Substitutions in a nanobody against an archaeal ParE toxin

The target is the ParE toxin of an archaeal type II toxin-antitoxin system, parDE.

Target sequence: MPDERIRKVVFLDKKVEAAYLKLADATSEEQRLHSQLEEAFKELKKSNERGIKIPSKLWPKEYARLGIDNLWKYDMDNGWRLIYTLSGDKIEVMVIILEWFGHKEYAKRFGYKVG

Starting nanobody, numbered sequentially along the chain: QVQLQESGGGLVQAGGSLRLSCAASGNSISGYPMGWYRQAPGKERELVASITVFRRTYYADSVKGRFTISRDNAKNTVYLQMNSLKPEDTAVYYCAAAEGLELGSILTREEDYDYWGQGTQVTVSS

This is the structural model for those sequences.
């Protein structure tokens, strides 16, 4: 059955929120990223099926410090990935935005070889 | 936006146990870091325990190993299990919630919390 819970998109902390907001008033490339993130947030409000769950054995250890028990990625244009976690109850699901990375930084953080 | 109500306080003998509950209403606590504070007569209110949205916990040194904070988002409730109680634990216990954007950070300062309950008295007799 699809998850019918109400979904909210929130940022992990003020630092992540500020990083997102600054993109809107920066270079053309950064404004494009802001638009991609905005679209990602809209898609993630619809369903978990829009992202890909990351197996726990692949997680950078920084995420263990947060105490999360699930990690997801959402692929965007130009090799960008949005990283988020889900938290909620039987009524609501929060999509908690953690970070976003371009291709090289994502590969470095998650231990992939850069292609 | 959230209202908090503590319960479960009372009189207990030293060495005993007590479980406090903090029931929330008006909004779901699933997005709120939560904490327990206490204030003994004539003393400043002090942090007892805190818990993040992701259930990471912090305890004051004076209660570490004896008290356990937990959250049950489905019941919209936060708990404080207090074991091996001492007369020094006698205080009014307050539940608090933070509405800020610091979901994963351990919050230890009183000013980090936006909503407070009215408190419940815990008295530990010798």
């Amino acid at each position: 059955m699809p998850d019918e819970r109400i979904r909210k998109v929130v940022f992990l902390d003020k630092k992540v929120e500020a990083a997102y907001l600054k993109l809107a008033d920066a270079t053309s490339e950064e404004q494009r990223l802001h638009s991609q993130l905005e679209e990602a947030f809209k898609e993630l409000k619809k369903s978990n099926e829009r992202g890909i769950k990351i197996p726990s054995k692949l997680w950078p250890k920084e995420y263990a410090r947060l105490g999360i028990d699930n990690l997801w990625k959402y692929d965007m244009d130009n090799g960008w990935r949005l990283i988020y976690t889900l938290s909620g109850d039987k009524i609501e699901v929060m999509v908690i935005i953690l970070e976003w990375f371009g291709h090289k930084e994502y590969a470095k953080r998650f231990g992939y070889k850069v292609g | 936006q959230v209202q908090l109500q503590e319960s479960g306080g009372g009189l207990v003998q030293a060495g005993g146990s007590l479980r406090l509950s903090c029931a929330a209403s008006g909004n779901s606590i699933s997005g709120y870091p939560m904490g327990w504070y206490r204030q003994a007569p004539g003393k400043e209110r002090e942090l007892v325990a805190s818990i993040t949205v992701f259930r990471r916990t912090y305890y004051a040194d004076s209660v570490k190993g004896r008290f356990t904070i937990s959250r049950d988002n489905a019941k919209n409730t936060v708990y404080l299990q207090m074991n091996s109680l001492k007369p020094e634990d006698t205080a009014v216990y307050y539940c608090a919630a933070a509405e800020g954007l610091e979901l994963g950070s351990i919050l230890t300062r009183e000013e980090d919390y936006d909503y407070w309950g009215q408190g419940t008295q815990v008295t530990v007799s010798s």

Every structure and change in binding described here comes from calculation, not from experiment.

1. What does Val53Leu + Phe54Ile do to the nanobody? In CDR2, Val53 grazes the target's Ser87 and Ile96, while Phe54 rests against its Leu12, Gly67, Ile68, Thr85 and Ile96. The predicted effect is strongly negative. No reliable binding geometry emerges, possibly because isoleucine cannot cover the largely nonpolar patch beneath the ring, though Leu53 may also contribute.

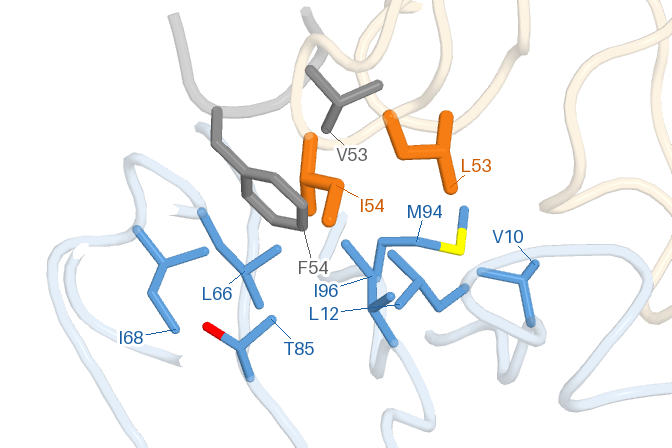
Val53Leu + Phe54Ile near Leu12, Ile68 and Ile96, with old side chains gray, new ones orange and target residues blue. Each close-up shows one of several predicted models, with close polar atoms joined by dashes; the text goes by what most predictions agree on, which may be fewer bonds.

2. How does Phe54Leu + Leu103Ile fare? Leu103, in CDR3, shares the target's Leu12 and Ile96 with Phe54 and makes a backbone-to-backbone hydrogen bond with Leu12. The variant scores far below the starting design. It cannot be placed with confidence, which suggests that this patch needs the appropriate shape as well as hydrophobicity.

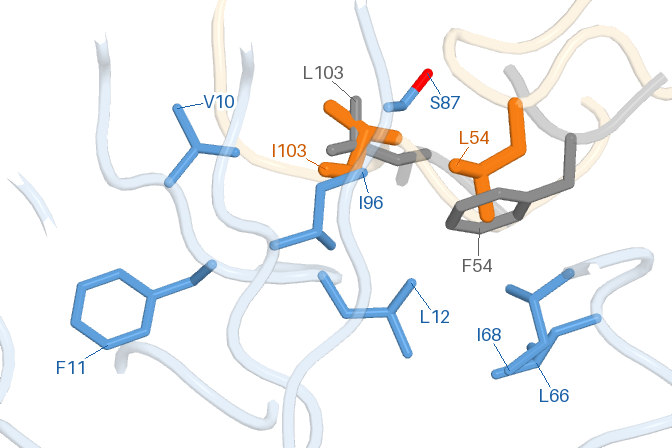
Phe54Leu + Leu103Ile beside target Leu12, Ile68 and Ile96.

3. What happens with Ser30His + Gly31Gln in CDR1? Both original residues skim the target's Met94, and Ser30 also brushes its Ser87, Gly88, Asp89 and Glu92. Predicted binding is greatly improved, making this the current lead. His30 lies against target Gly88, Asp89, Glu92 and Met94 and hydrogen-bonds to Glu92, while Gln31 meets Met94. The larger side chains probably fill underused space.

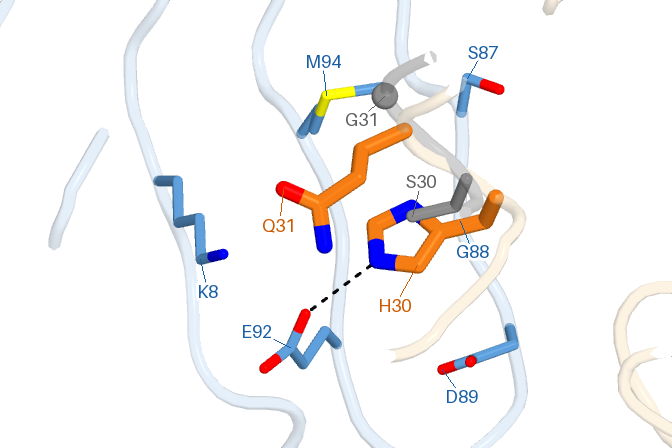
Ser30His + Gly31Gln with target Gly88, Asp89, Glu92 and Met94.

4. Does Leu101Glu make a difference? In the current lead, this CDR3 leucine leans on the target's Lys14. Predicted binding is essentially unchanged, so leucine stays. Glutamate keeps the contact and adds a salt bridge and a backbone hydrogen bond to Lys14, but the cost of stripping water from the charges may cancel the gain.

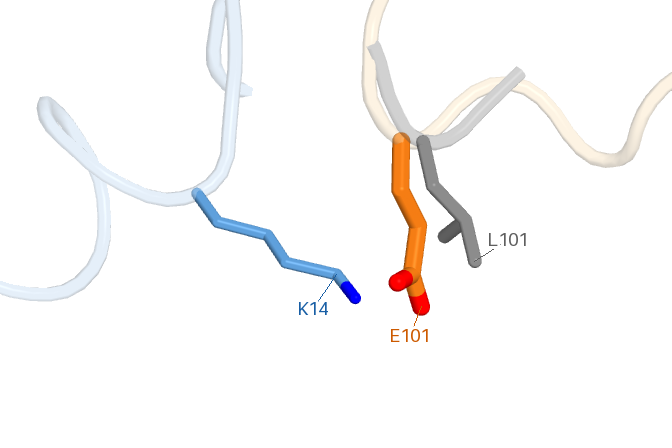
Leu101Glu next to target Lys14.

5. What about Arg56Ile + Leu101Gly? Arg56, in CDR2, contacts the target's Arg65 and Leu66 and hydrogen-bonds to the Arg65 backbone, while Leu101 touches target Lys14. The pair is favored by the calculation and is carried forward. Ile56 sits against target Leu66 and Gly67, and Gly101 forms a backbone hydrogen bond with Lys14. Removing a positive charge near Arg65 may help, although this round does not separate the substitutions.

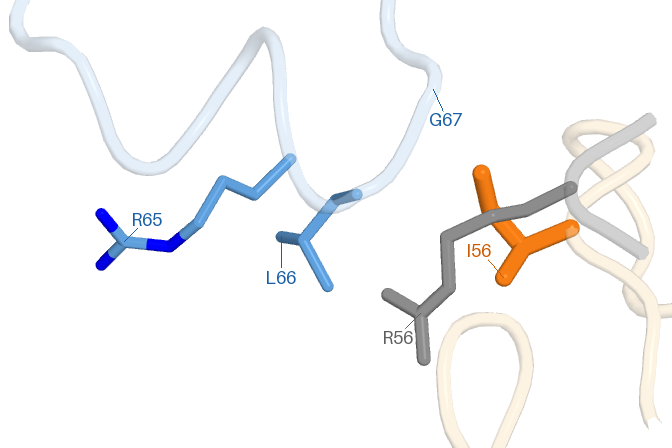
Arg56Ile with target Arg65, Leu66 and Gly67.

6. How does Ser28Arg compare? The CDR1 serine hydrogen-bonds to the target's Asp89. Arginine outperforms it in silico and joins the current lead. Arg28 forms a salt bridge with Asp89 and reaches target Ile91 and Glu92, so both its charge and its length seem to suit this acidic region.

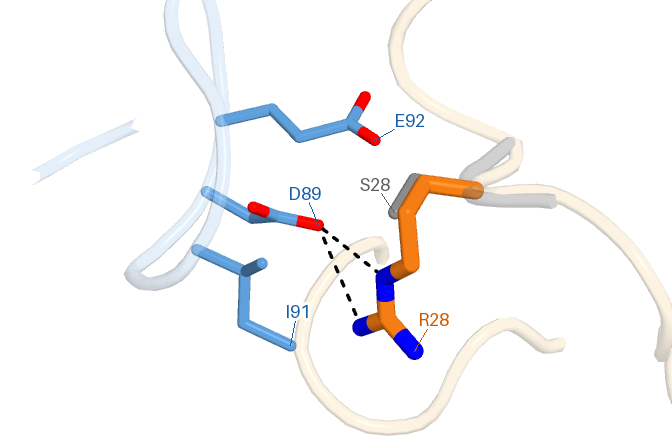
Ser28Arg beside target Asp89, Ile91 and Glu92.

7. What follows from Gly101Leu + Leu103Pro? Gly101 and Leu103 bond through their backbones to target Lys14 and Leu12 respectively, and Leu103 also nestles against Leu12 and Ile96. Predicted binding is sharply reduced, and the model finds no dependable complex. Proline is the likelier cause, since it has no backbone NH to donate and earlier leads accommodate Leu101.

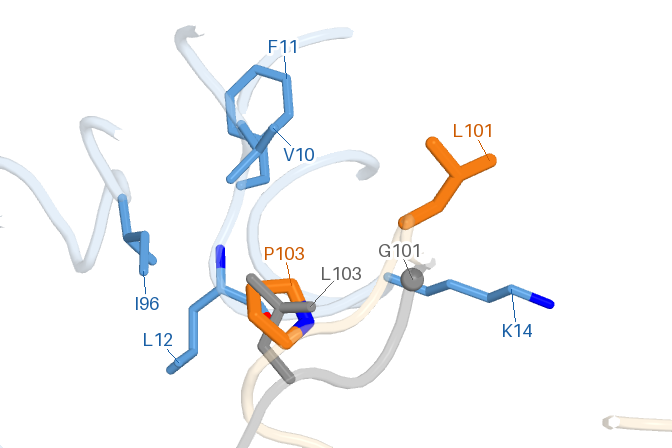
Gly101Leu + Leu103Pro near target Leu12, Lys14 and Ile96.

8. What is the effect of Arg28Thr + Ile56Thr? Arg28 engages the target's Asp89, Ile91 and Glu92, and Ile56 its Leu66 and Gly67. The calculation strongly disfavors the pair. Thr28 hardly reaches those neighbors, while Thr56 trades packing for a hydrogen bond to the Leu66 backbone. The lost salt bridge and the lost nonpolar contact could both matter.

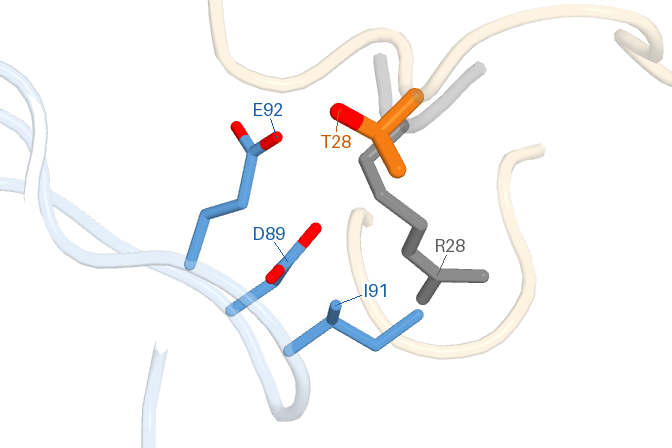
Arg28Thr with target Asp89, Ile91 and Glu92.

9. Where does His30Asn + Gly101Arg land? His30 covers target Gly88, Asp89, Glu92 and Met94, and Gly101 bonds to the backbone of target Lys14. It scores below the current lead. Asn30 keeps only the Glu92 hydrogen bond and the Met94 contact, and Arg101 finds no lasting partner. These losses apparently outweigh gains elsewhere: a salt bridge from Arg28 to target Glu92, and contacts from Gln31 and Ala74 to target Val10 and Lys90 respectively.

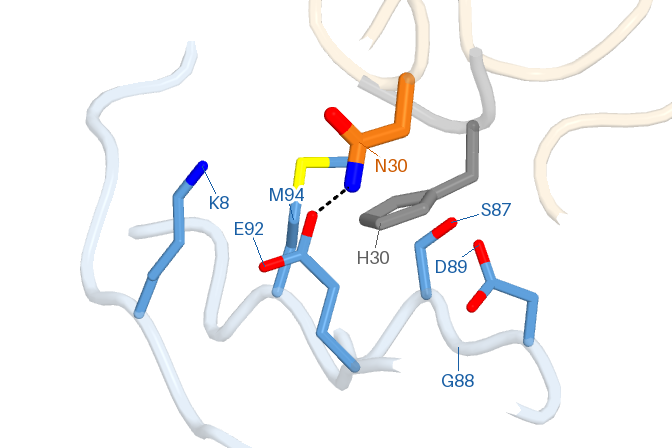
His30Asn among target Gly88, Asp89, Glu92 and Met94.

10. Does Ile56Leu + Glu102Phe shift the prediction? Ile56 touches target Leu66 and Gly67, while Glu102 in CDR3 lies against the target's like-charged Asp13. The predicted effect is negative. Leu56 keeps the same partners and Phe102 contacts target Lys14 instead of Asp13. Relieving the repulsion might be expected to help, so the contacts do not explain this result.

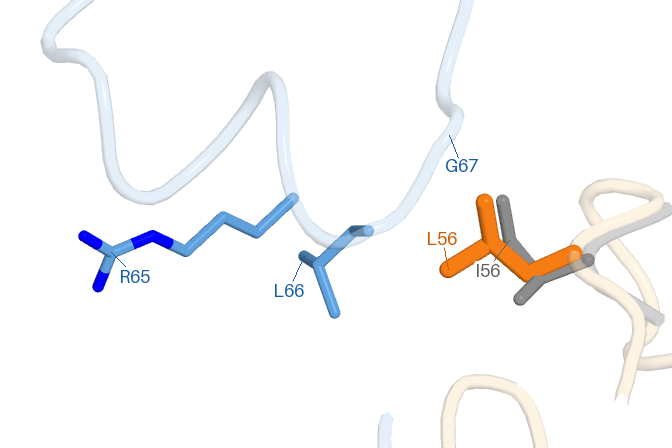
Ile56Leu beside target Arg65, Leu66 and Gly67.

11. What does Ile56Asp do on its own? It replaces the nonpolar side chain facing the target's Leu66 and Gly67. The variant underperforms by a wide margin in silico. Its placement is too uncertain to read contacts from, but a short, charged group plausibly suits this surface poorly, even with target Arg65 nearby.

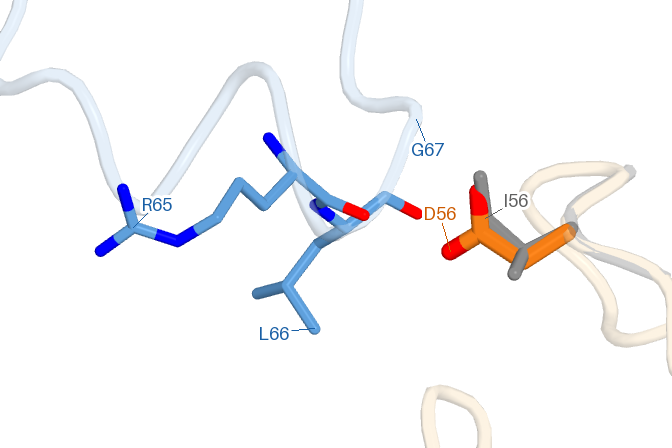
Ile56Asp laid onto the earlier design's pose, with target Arg65, Leu66 and Gly67.

12. How does the calculation treat Phe54Trp + Gly104Asn? Phe54 occupies the target patch around Leu12, Ile68, Thr85 and Ile96, and Gly104 in CDR3 just reaches target Leu12 and Leu66. The pair is heavily disfavored. Trp54 gains Leu66 but loses Thr85, and Asn104 presses against Leu12 and Leu66. Meanwhile, the nanobody's Ile56 loses Leu66 and its Glu102 no longer packs against target Asp13, hinting that the added bulk displaces neighbors.

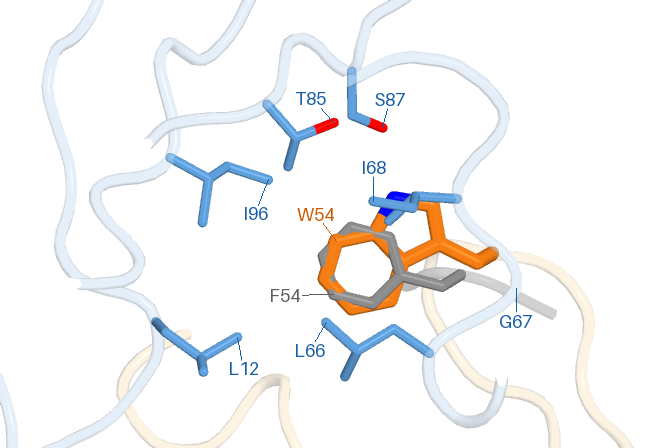
Phe54Trp with target Leu12, Leu66, Ile68, Thr85 and Ile96.

13. What comes of Arg28Asn + His30Asn? Together, the existing residues span the target's Gly88, Asp89, Ile91, Glu92 and Met94. Predicted binding is greatly reduced. Both asparagines hydrogen-bond to Glu92 and Asn30 retains Met94, but this seems a poor exchange for the Asp89 salt bridge and the broader packing.

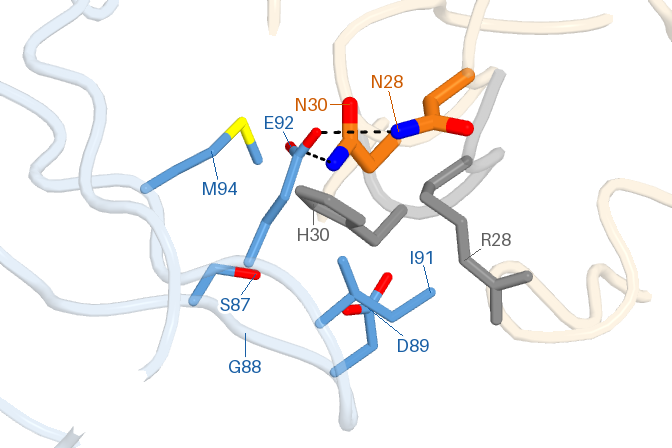
Arg28Asn + His30Asn near target Asp89, Ile91, Glu92 and Met94.

14. How does Val53Thr + Leu103Met perform? Val53 now lightly contacts target Ser87 and Met94, and Leu103 rests on target Leu12 and Ile96. The variant scores far below the current lead. Thr53 only grazes Met94, while Met103 keeps Ile96 and the backbone bond but shifts its packing from Leu12 to target Val10. Although Phe54 gains target Leu66, the contacts from Arg28 to target Glu92 and from Gly101 to target Lys14 disappear, suggesting a wider disturbance of the fit.

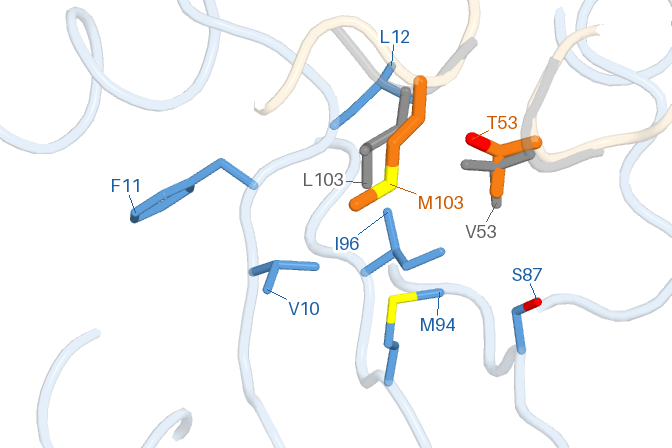
Val53Thr + Leu103Met with target Val10, Leu12, Met94 and Ile96.

15. What does Ile56Tyr bring? Isoleucine lies against the target's Leu66 and Gly67. Tyrosine underperforms it in silico. The new side chain only brushes target Arg65 and Leu66, although the nanobody's Phe54 picks up Leu66. A large, rigid ring probably cannot settle where isoleucine does.

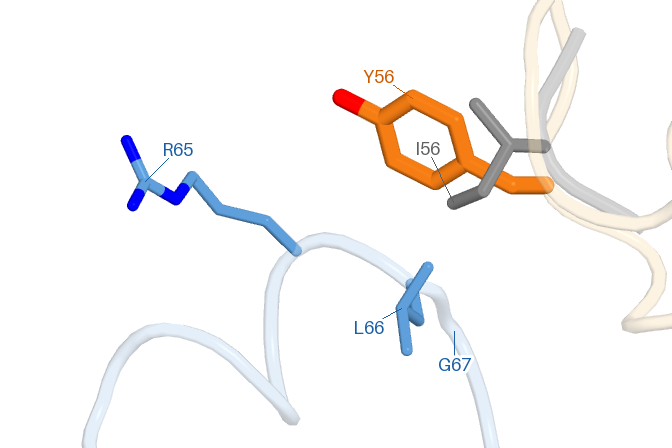
Ile56Tyr next to target Arg65, Leu66 and Gly67.

16. And Ile56Met? The same contacts with target Leu66 and Gly67 are involved. The predicted effect is about neutral, and the current lead keeps isoleucine. Methionine preserves both contacts, presumably because its flexible, nonpolar chain adapts to the surface.

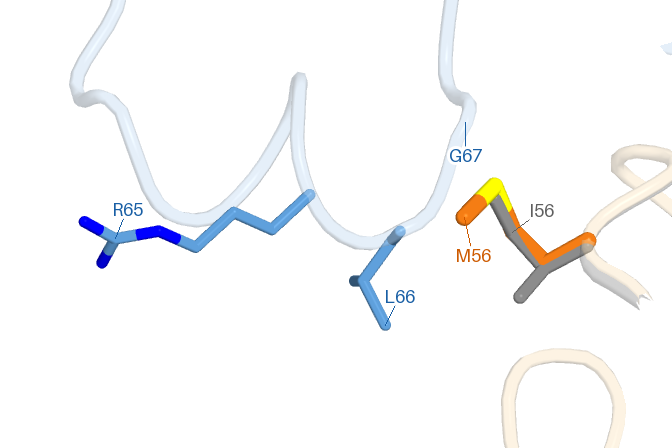
Ile56Met alongside target Arg65, Leu66 and Gly67.

17. What results from Arg28Gly + Gly104Pro? Arg28 pairs with target Asp89 and touches Ile91 and Glu92, while Gly104 skims target Leu12 and Leu66. This round has a large negative predicted effect. Gly28 holds no persistent contact, and Pro104 leans on Leu12. Losing the arginine is a likely cost, and proline may also restrict the CDR3 backbone.

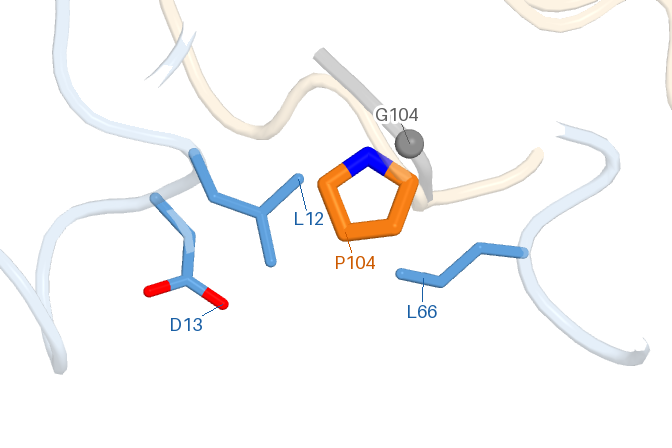
Gly104Pro near target Leu12, Asp13 and Leu66.

18. How does Gly104Glu fare alone? The glycine makes only glancing contact with the target's Leu12 and Leu66. Glutamate is strongly disfavored by the calculation. It packs against both and forms a salt bridge with target Arg65, and the nanobody's Phe54 gains Leu66, but the new charge sits close to target Asp13. That repulsion, or the loss of glycine's small size and backbone freedom, may outweigh the added contacts.

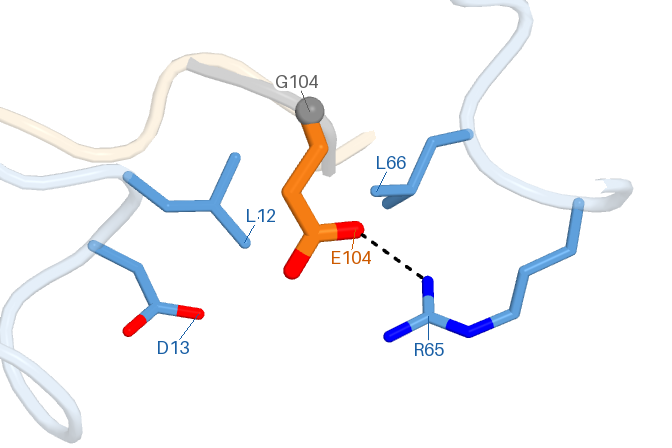
Gly104Glu among target Leu12, Asp13, Arg65 and Leu66.

The best design overall is the lead from round 6, carrying Ser28Arg + Ser30His + Gly31Gln + Arg56Ile + Leu101Gly. It scores far above the starting nanobody, and its interface is predicted with confidence.

Final sequence: QVQLQESGGGLVQAGGSLRLSCAASGNRIHQYPMGWYRQAPGKERELVASITVFRITYYADSVKGRFTISRDNAKNTVYLQMNSLKPEDTAVYYCAAAEGGELGSILTREEDYDYWGQGTQVTVSS

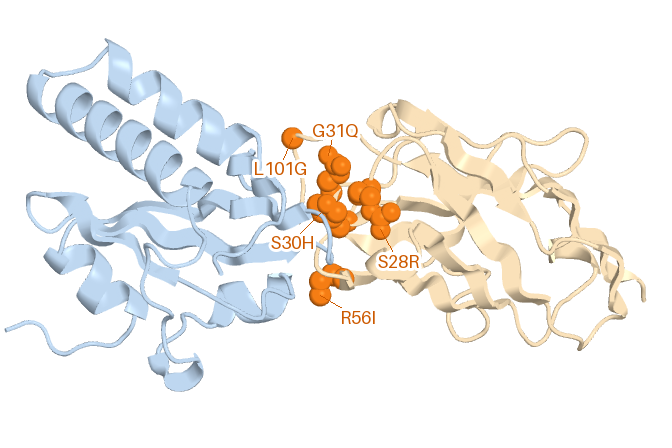
The final complex, with the target pale blue, the nanobody pale orange and side chains that differ from the start as orange spheres.

What does this target want from a binder? In CDR1, the predictions favor side chains that reach the target's acidic Asp89 and Glu92 and also pack there: a long, positive Arg28, and His30 paired with Gln31, both of which touch target Met94. In CDR2, they favor Phe54 on the target's hydrophobic Leu12, Ile68 and Ile96, and a nonpolar isoleucine or methionine at 56. In CDR3, they favor Leu103 on target Leu12 and Ile96, backbone hydrogen bonds from 101 and 103, and glycine at 104. Position 101 appears to need no side chain.

The calculations argue against aspartate or tyrosine at 56 and glutamate at 104. Every variant that replaces Arg28, His30, Phe54 or Leu103, or puts asparagine or proline at 104, also scores lower, though each carries a second substitution. Overall, the predictions favor a close fit of shape, and an extra salt bridge or hydrogen bond does not guarantee a gain.